Designing a minibinder against a RelE/ParE family toxin

The target is a type II toxin-antitoxin system RelE/ParE family toxin from Nitrospirota.

Target sequence: MERGDLAFHPKASEEYIEALGWYAQCGEHLGQGFEQEIDRSLRLIADSPERWPHHEPHHRRILVRRFPYVIVYFLQGAKVWIVAIAHGHRKPGYWRSRTVPI

Starting binder sequence: QEELAEFIDDDLNLDEEEAKYYNKNLEEFKETKEEVKKNKKSINPDTFSIHKRISKLILAEASSSSSSSGYFLTLSELKEIFRKIKEKLKKLQ

The two are predicted to dock like this:
């Protein structure tokens, strides 16, 4: 699976951009680090999308390194939908209302 | 603010495998938390508020202009959007 096959839910896009901007304003190294660790996690998802544990019938999640974030994704065939870039403090399942095009 | 990337161990909702990784690598998470604490006092709240406003406008435009009728963006598109946001913020400062 190519990384270009990953598609972000609009709310996940907002979460990514907001977190990245916040860390970048804390320090350039923190912003770059956050971007790098998200990239690393997305590559892991793209390389082995069925490897990571289920947390709902169709959703899977991976803990980002160094940063207290979890990437929640929905897997359908070869298509990966990024549903949330979730800070670990958020309530479990807050992203459940986010639908993917099926 | 507490929800803006603040790291609070007691409030993390991790599953068993995530908690195992977290505890095994606790120092790297603590380093990030301490660096955030050290630097968050220097964050200008107005600048971050402007970032959020610009981000929402640019993301809304990008999501609505796609011919695929998708509000779903690729990683490449998101990185370009962030570059544009940074550029606009520099012009305001």
């Amino acid at each position: 699976m190519e990384r270009g096959d990953l598609a972000f839910h609009p709310k996940a896009s907002e979460e990514y951009i907001e977190a990245l901007g916040w860390y970048a304003q804390c320090g350039e190294h923190l912003g770059q680090g956050f971007e790098q660790e998200i990239d690393r996690s997305l590559r892991l998802i793209a390389d082995s999308p069925e490897r990571w544990p289920h947390h709902e019938p169709h959703h899977r999640r991976i803990l980002v390194r160094r940063f207290p974030y979890v990437i929640v994704y929905f897997l359908q065939g070869a298509k990966v939908w990024i549903v949330a870039i979730a800070h670990g403090h958020r309530k479990p399942g807050y992203w459940r209302s986010r639908t993917v095009p099926i | 603010q507490e929800e803006l990337a603040e790291f609070i161990d007691d409030d993390l909702n991790l599953d068993e495998e995530e908690a195992k990784y977290y505890n095994k690598n606790l120092e790297e998470f603590k380093e990030t938390k301490e660096e955030v604490k050290k630097n968050k006092k220097s964050i200008n709240p107005d600048t971050f508020s402007i970032h959020k406003r610009i981000s929402k406008l640019i993301l809304a435009e990008a999501s609505s202009s796609s011919s695929s009728s998708g509000y779903f963006l690729t990683l490449s598109e998101l990185k370009e959007i962030f570059r544009k946001i940074k550029e606009k913020l520099k012009k305001l400062q």

All structures and binding outcomes here are computational predictions, and none has been measured.

1. For p.Ala5Gly/p.Leu78Tyr, the predicted binding verdict is unfavorable against the starting design. Leu78, in binder helix 4, rests against target Phe8, Ser13, Tyr16 and Ile17, whereas tyrosine keeps only Phe8 and Tyr16. In helix 1, binder Gly5 gains backbone hydrogen bonds to target Tyr23 and Tyr69. The bulky ring may fit the largely nonpolar patch poorly, though the two substitutions cannot be separated.

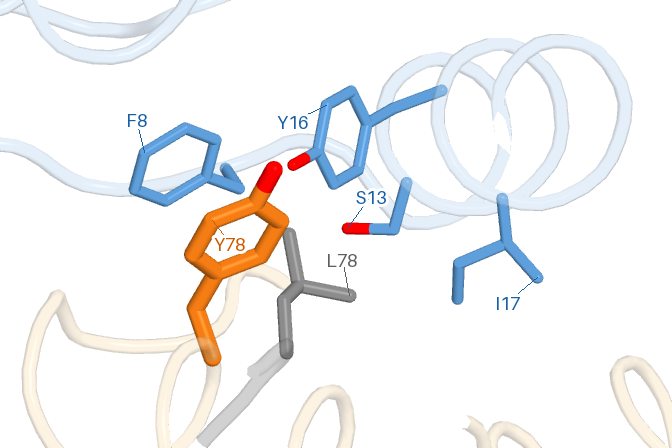
Binder p.Leu78Tyr, with the old side chain gray, the new one orange, and target Phe8, Ser13, Tyr16 and Ile17 blue. In every panel, a dashed line is a polar contact in that particular model; the text counts only contacts that most of the models share.

2. The pair p.Asp15Asn/p.Leu78Ile is predicted to leave binding about unchanged. Isoleucine keeps all four of leucine's target partners, suggesting that an aliphatic group of this size suits the site. In the binder's first loop, Asn15 gives up aspartate's hydrogen bond to target His55 and only grazes Pro53.

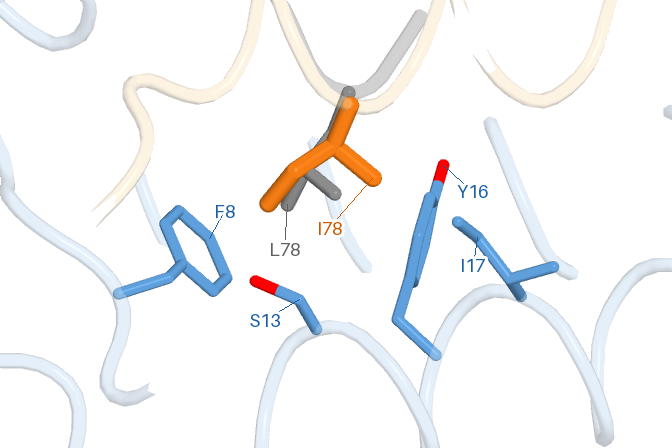
Binder p.Leu78Ile beside target Phe8, Ser13, Tyr16 and Ile17.

3. For the p.Glu6Phe/p.Leu78Ala variant, modelled binding strength shrinks. Binder position 6, in helix 1, only brushes target His87 with either residue. Binder Ala78 reaches target Phe8 but falls short of Ser13, Tyr16 and Ile17, so an underfilled patch is a plausible cause.

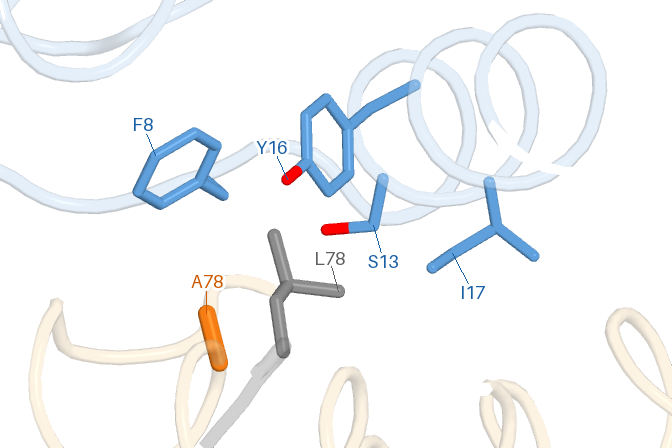
Binder p.Leu78Ala beside target Phe8, Ser13, Tyr16 and Ile17.

4. The substitution p.Phe82Leu is binding-neutral in the prediction. In binder helix 4, Phe82 covers target Ile17, Leu20 and Gly21. Leucine keeps the first two and exchanges Gly21 for Tyr16, so this face of the target helix appears to accept a nonpolar side chain without a ring.

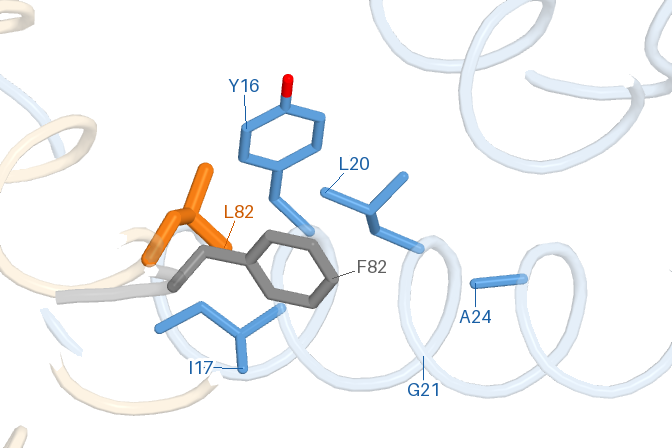
Binder p.Phe82Leu beside target Tyr16, Ile17, Leu20 and Gly21.

5. Against the best design so far, p.Leu73Gly/p.Phe82His is computed to be worse. Binder Leu73, in the loop before helix 4, forms a main-chain hydrogen bond with target Phe8, which glycine loses. Binder His82 retains only target Leu20. Both a looser loop and a polar ring on a nonpolar surface could contribute.

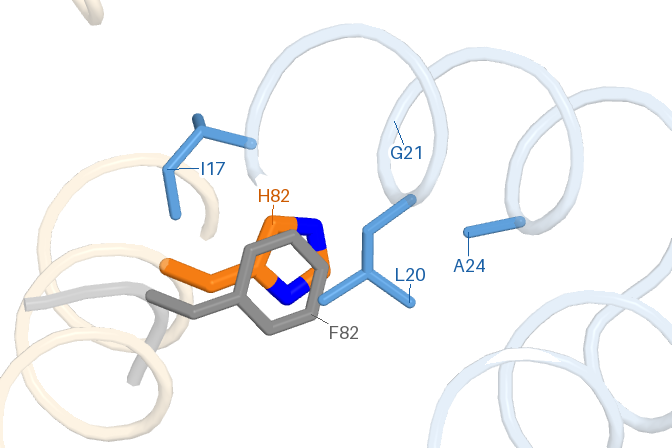
Binder p.Phe82His beside target Ile17, Leu20, Gly21 and Ala24.

6. For p.Leu78Tyr/p.Lys79Arg, the computed binding verdict is unfavorable. Tyrosine at binder position 78 again loses target Ile17. Its neighbor Lys79 forms salt bridges with target Glu35 and Asp39, while arginine keeps only the one to Asp39. Either loss may matter, and conserving a charge evidently need not conserve its partners.

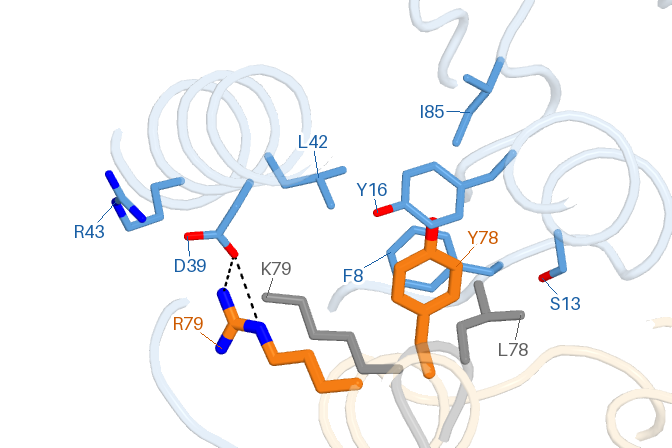
Binder p.Leu78Tyr/p.Lys79Arg beside target Phe8, Ser13, Tyr16 and Asp39.

7. On its own, p.Leu73Gly is predicted to weaken binding. The main-chain bond to target Phe8 disappears again, and neighboring binder Phe72 comes away from target Ala7 and His9. Glycine has the atoms to make that bond, so the likely problem is flexibility: leucine may help hold the loop in shape along the target strand.

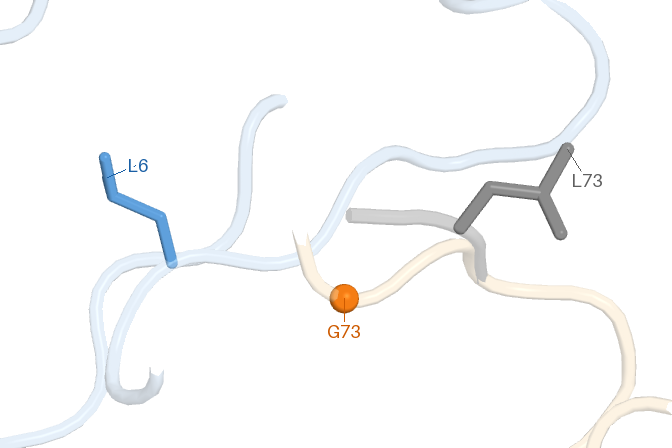
Binder p.Leu73Gly near target Leu6, with the old binder overlaid on the new pose.

8. For the p.Leu75Tyr variant, predicted binding strength persists. In binder helix 4, Leu75 sits against target Phe8 and Leu42. Tyrosine keeps both, reaches Arg3 and Gly4, hydrogen bonds to Asp39 and adds main-chain bonds with Gly4 and Leu6. Elsewhere, binder Asn13 and Glu28 lose hydrogen bonds, perhaps offsetting these additions.

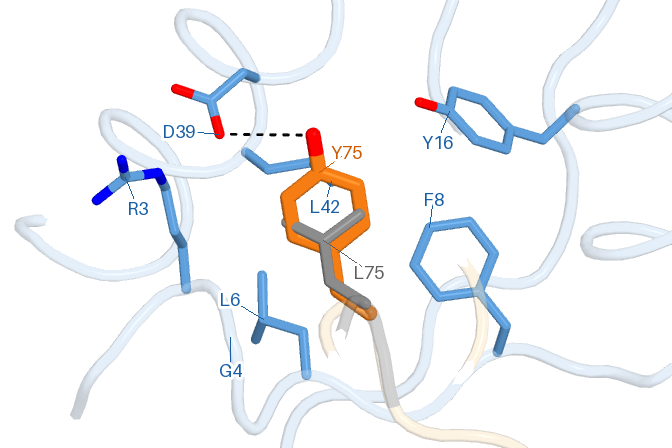
Binder p.Leu75Tyr beside target Arg3, Gly4, Leu6, Phe8, Asp39 and Leu42.

9. The substitution p.Asp11Tyr is modelled as binding-neutral. In the binder's first loop, Asp11 touches target His89. Tyrosine instead lies against Leu63, Pro68, Val70 and Gly88 and bonds to the backbone of Phe67 and Tyr69. However, binder Leu12 and Asn13 both lose their hold on target Gly88, so the loop seems to trade one set of contacts for another.

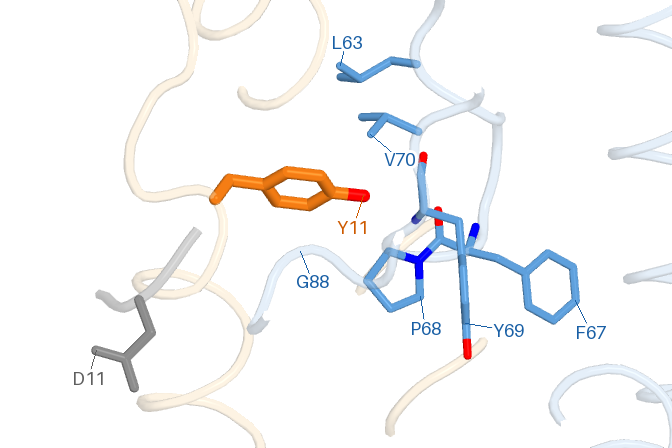
Binder p.Asp11Tyr beside target Leu63, Pro68, Val70 and Gly88, with the old binder overlaid on the new pose.

10. Compared with the best design so far, still the starting sequence, p.Glu35Tyr/p.Leu59Met is predicted to be equivalent. In binder helix 2, Tyr35 keeps target Leu30 and adds Cys26, Gly27 and a hydrogen bond to His29. In helix 3, binder Met59 keeps target Ser13 and Glu14 but loses Ile17. The effects may cancel, or both may be small.

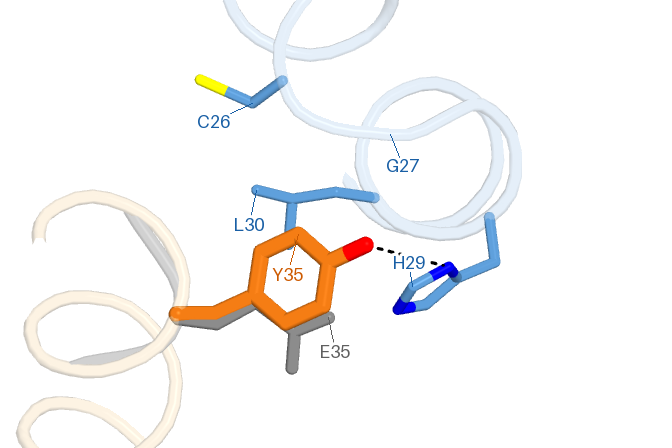
Binder p.Glu35Tyr beside target Cys26, Gly27, His29 and Leu30.

11. For p.Tyr21Val, the predicted binding verdict is favorable, and the substitution is carried forward. In binder helix 2, Tyr21 leans on target Arg65, whereas valine meets Leu63. Binder Glu28 now nestles against target Arg65, binder Glu17 reaches target Pro53, and the backbone of binder Asp11 bonds to target His89. A compact nonpolar side chain may let the helix settle better against the target strand.

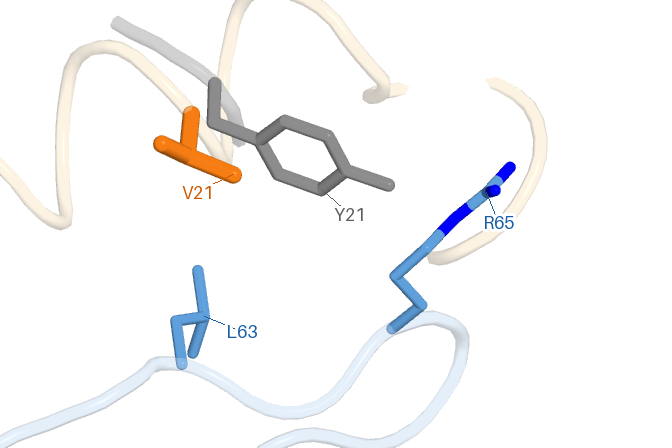
Binder p.Tyr21Val beside target Leu63 and Arg65.

12. Added to the Val21 design, p.Glu28Leu/p.Leu75Ala is predicted to weaken binding greatly. In helix 2, binder Glu28 makes a salt bridge with target Arg65 and a hydrogen bond to the Arg66 backbone, neither of which a leucine side chain can supply. Binder Ala75 only skims target Phe8 and Leu42, where leucine made firm contact. The binder shifts position, possibly because two separate anchors loosen together.

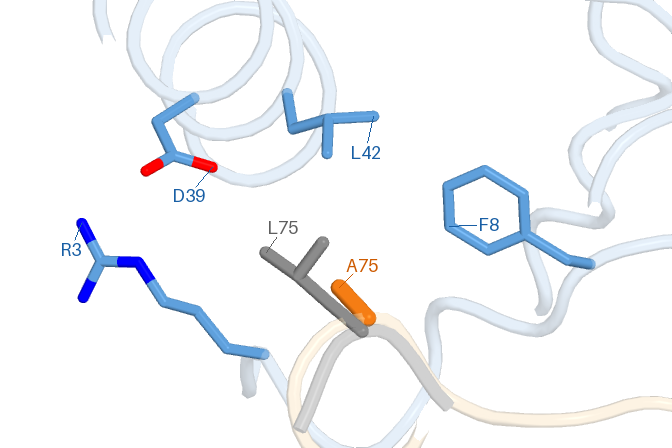
Binder p.Leu75Ala beside target Arg3, Phe8, Asp39 and Leu42.

13. For the p.Leu12His variant, expected binding strength falls. In the first loop, binder Leu12 fits against target Pro68 and Gly88, while histidine only brushes Arg61 and Pro92. Flanking binder residues Asp11 and Asn13 lose hydrogen bonds, suggesting that the nonpolar leucine helps seat the whole loop.

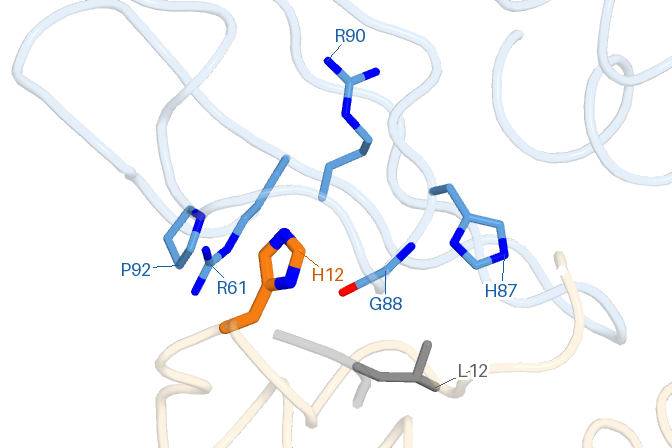
Binder p.Leu12His near target Arg61, Gly88 and Pro92, with the old binder overlaid on the new pose.

14. The substitution p.Glu6Lys is a large predicted loss for binding. In the best design so far, binder Glu6 makes a backbone hydrogen bond to target His87. Lysine finds no lasting partner, and binder Leu12 leaves target Pro68 and Gly88. Reversing the charge near the target's basic Arg90 and Lys91 may be responsible, although the contacts do not establish this.

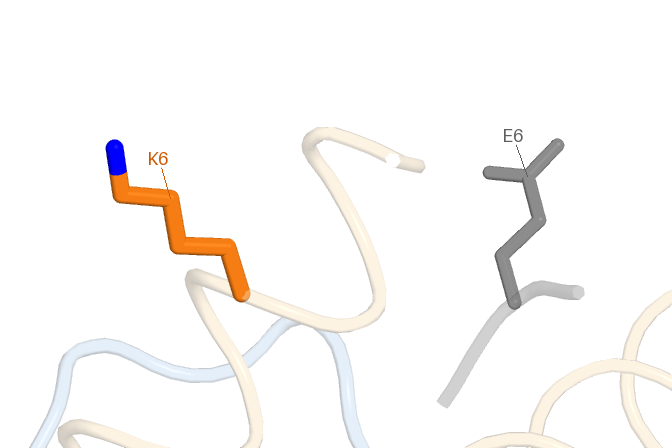
Binder p.Glu6Lys, with the old binder overlaid on the new pose and no target residue near enough to draw.

15. Against the best design so far, p.Ile8His/p.Phe48Tyr is computed to be equivalent. In helix 1, binder Ile8 only grazes target His87, and histidine has no stable contact. In helix 3, binder Tyr48 keeps the ring against target Trp22 and Gln25 and replaces packing at Glu18 with a hydrogen bond to its backbone. Binder Asp15 loses target His55 without an evident net cost.

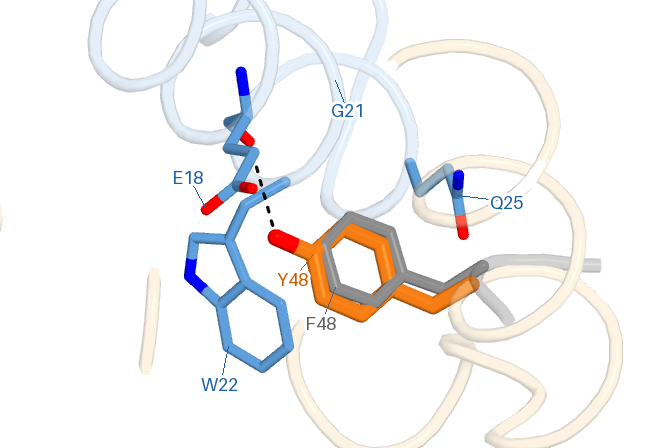
Binder p.Phe48Tyr beside target Glu18, Gly21, Trp22 and Gln25.

16. For p.Ala5Val/p.Thr32Trp, the modelled binding verdict is strongly unfavorable. In helix 2, binder Thr32 bonds to the backbone of target Arg66 and touches Phe67. Tryptophan instead meets Tyr23, Cys26 and Leu30, and the binder moves. Binder position 5 loses only faint contacts with target Glu18 and Trp22. Excess bulk at position 32 is a plausible cause, but valine's share is unknown.

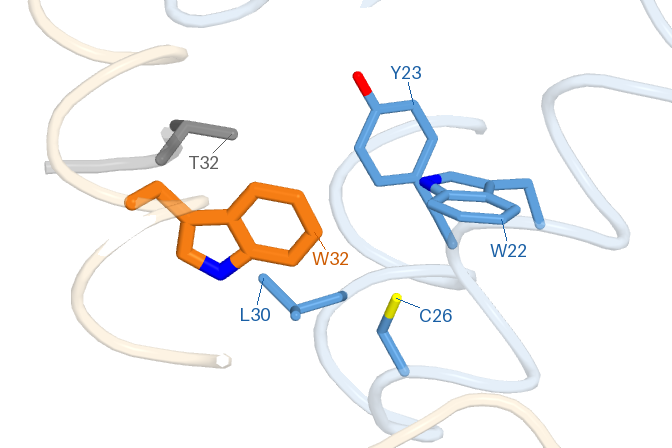
Binder p.Thr32Trp beside target Trp22, Tyr23, Cys26 and Leu30, with the old binder overlaid on the new pose.

17. On its own, p.Asp15Asn is predicted to weaken binding sharply. The hydrogen bond to target His55 goes, the binder repositions, and its Asp11 and Leu12 lose contacts with target His89, Pro68 and Gly88. The same substitution is tolerated in trial 2, and losing His55 is tolerated in trial 15, so that bond alone cannot explain the result. The value of the negative charge may depend on the surrounding sequence.

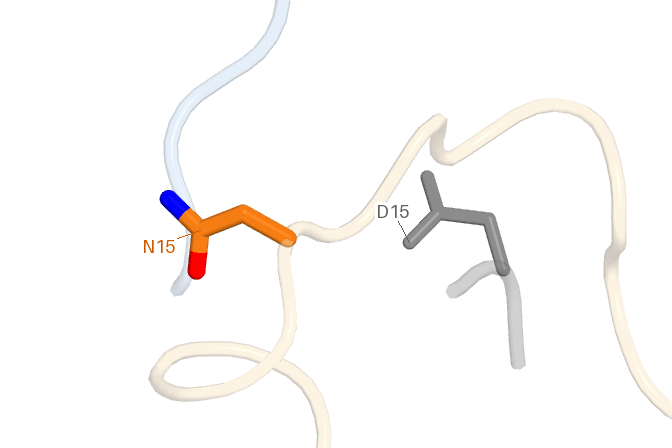
Binder p.Asp15Asn, with the old binder overlaid on the new pose and no target residue near enough to draw.

18. For the p.Glu18Val/p.His51Phe variant, predicted binding strength grows, and both substitutions are kept. In helix 2, binder Val18 gives up a salt bridge with target Arg61 to lie against Arg61 and Leu63, while binder Asp15 and Glu17 take over the charge pairing. In helix 3, binder Phe51 keeps target Gly21 and swaps a hydrogen bond to the Ile17 backbone for packing against that residue. Both plausibly bury more nonpolar surface, but neither can be credited alone.

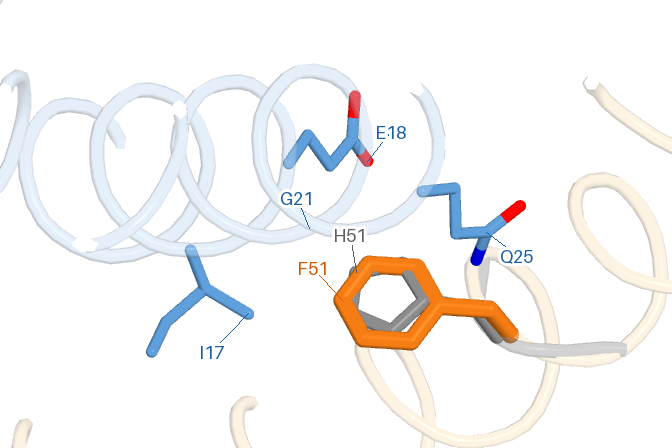
Binder p.His51Phe beside target Ile17, Glu18, Gly21 and Gln25.

19. The pair p.Glu3Arg/p.Lys40Arg is predicted to be binding-neutral and is not kept. In helix 1, binder position 3 loses a glancing contact with target Arg90. In helix 2, binder position 40 only brushes target Cys26 with either residue. Both positions appear peripheral.

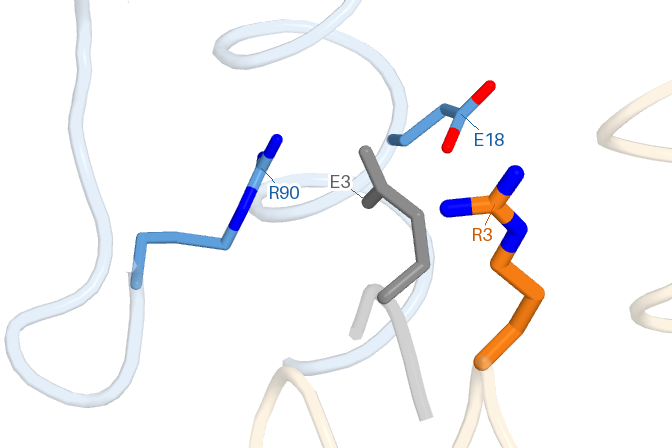
Binder p.Glu3Arg near target Glu18 and Arg90.

The best design overall comes from trial 18 and carries p.Glu18Val/p.Tyr21Val/p.His51Phe. It is predicted to bind far better than the starting design, with a confidently modelled interface.

Final binder sequence: QEELAEFIDDDLNLDEEVAKVYNKNLEEFKETKEEVKKNKKSINPDTFSIFKRISKLILAEASSSSSSSGYFLTLSELKEIFRKIKEKLKKLQ

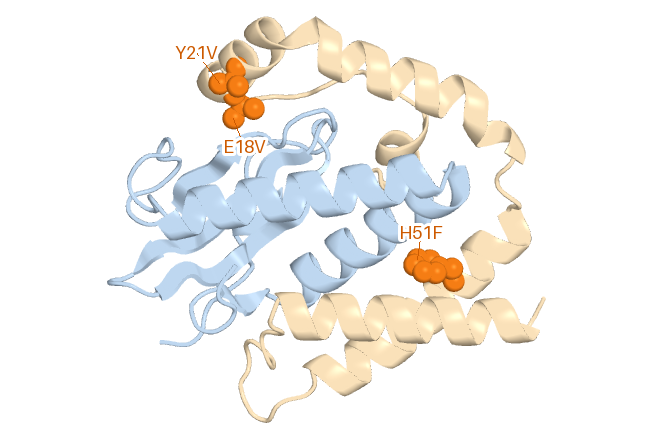
The final complex, with the target pale blue, the binder pale orange and the side chains of p.Glu18Val/p.Tyr21Val/p.His51Phe as orange spheres.

The predictions favor nonpolar side chains of matching size over target Phe8 and the helix face bearing Tyr16, Ile17, Leu20 and Gly21. On the binder, that means leucine or isoleucine at 78, phenylalanine or leucine at 82, and leucine or tyrosine at 75, with Phe72 and Leu73 lying along the target strand. They also favor valine at binder position 21, against target Leu63, and binder Val18 and Phe51 as a pair.

Around this packing, the favored design matches charges: binder Asp15 and Glu17 with target Arg61, binder Glu28 with target Arg65, and binder Lys79 with target Glu35 and Asp39. It keeps the small binder Thr32 at the target Arg66 backbone and binder Leu12 against target Pro68 and Gly88.

In the binder, the predictions argue against glycine at 73, histidine at 12, lysine at 6 and, in the Val21 design, asparagine at 15. Tyrosine or alanine at 78, histidine at 82, tryptophan at 32, leucine at 28 and alanine at 75 also look unfavorable, though that evidence comes only from paired substitutions.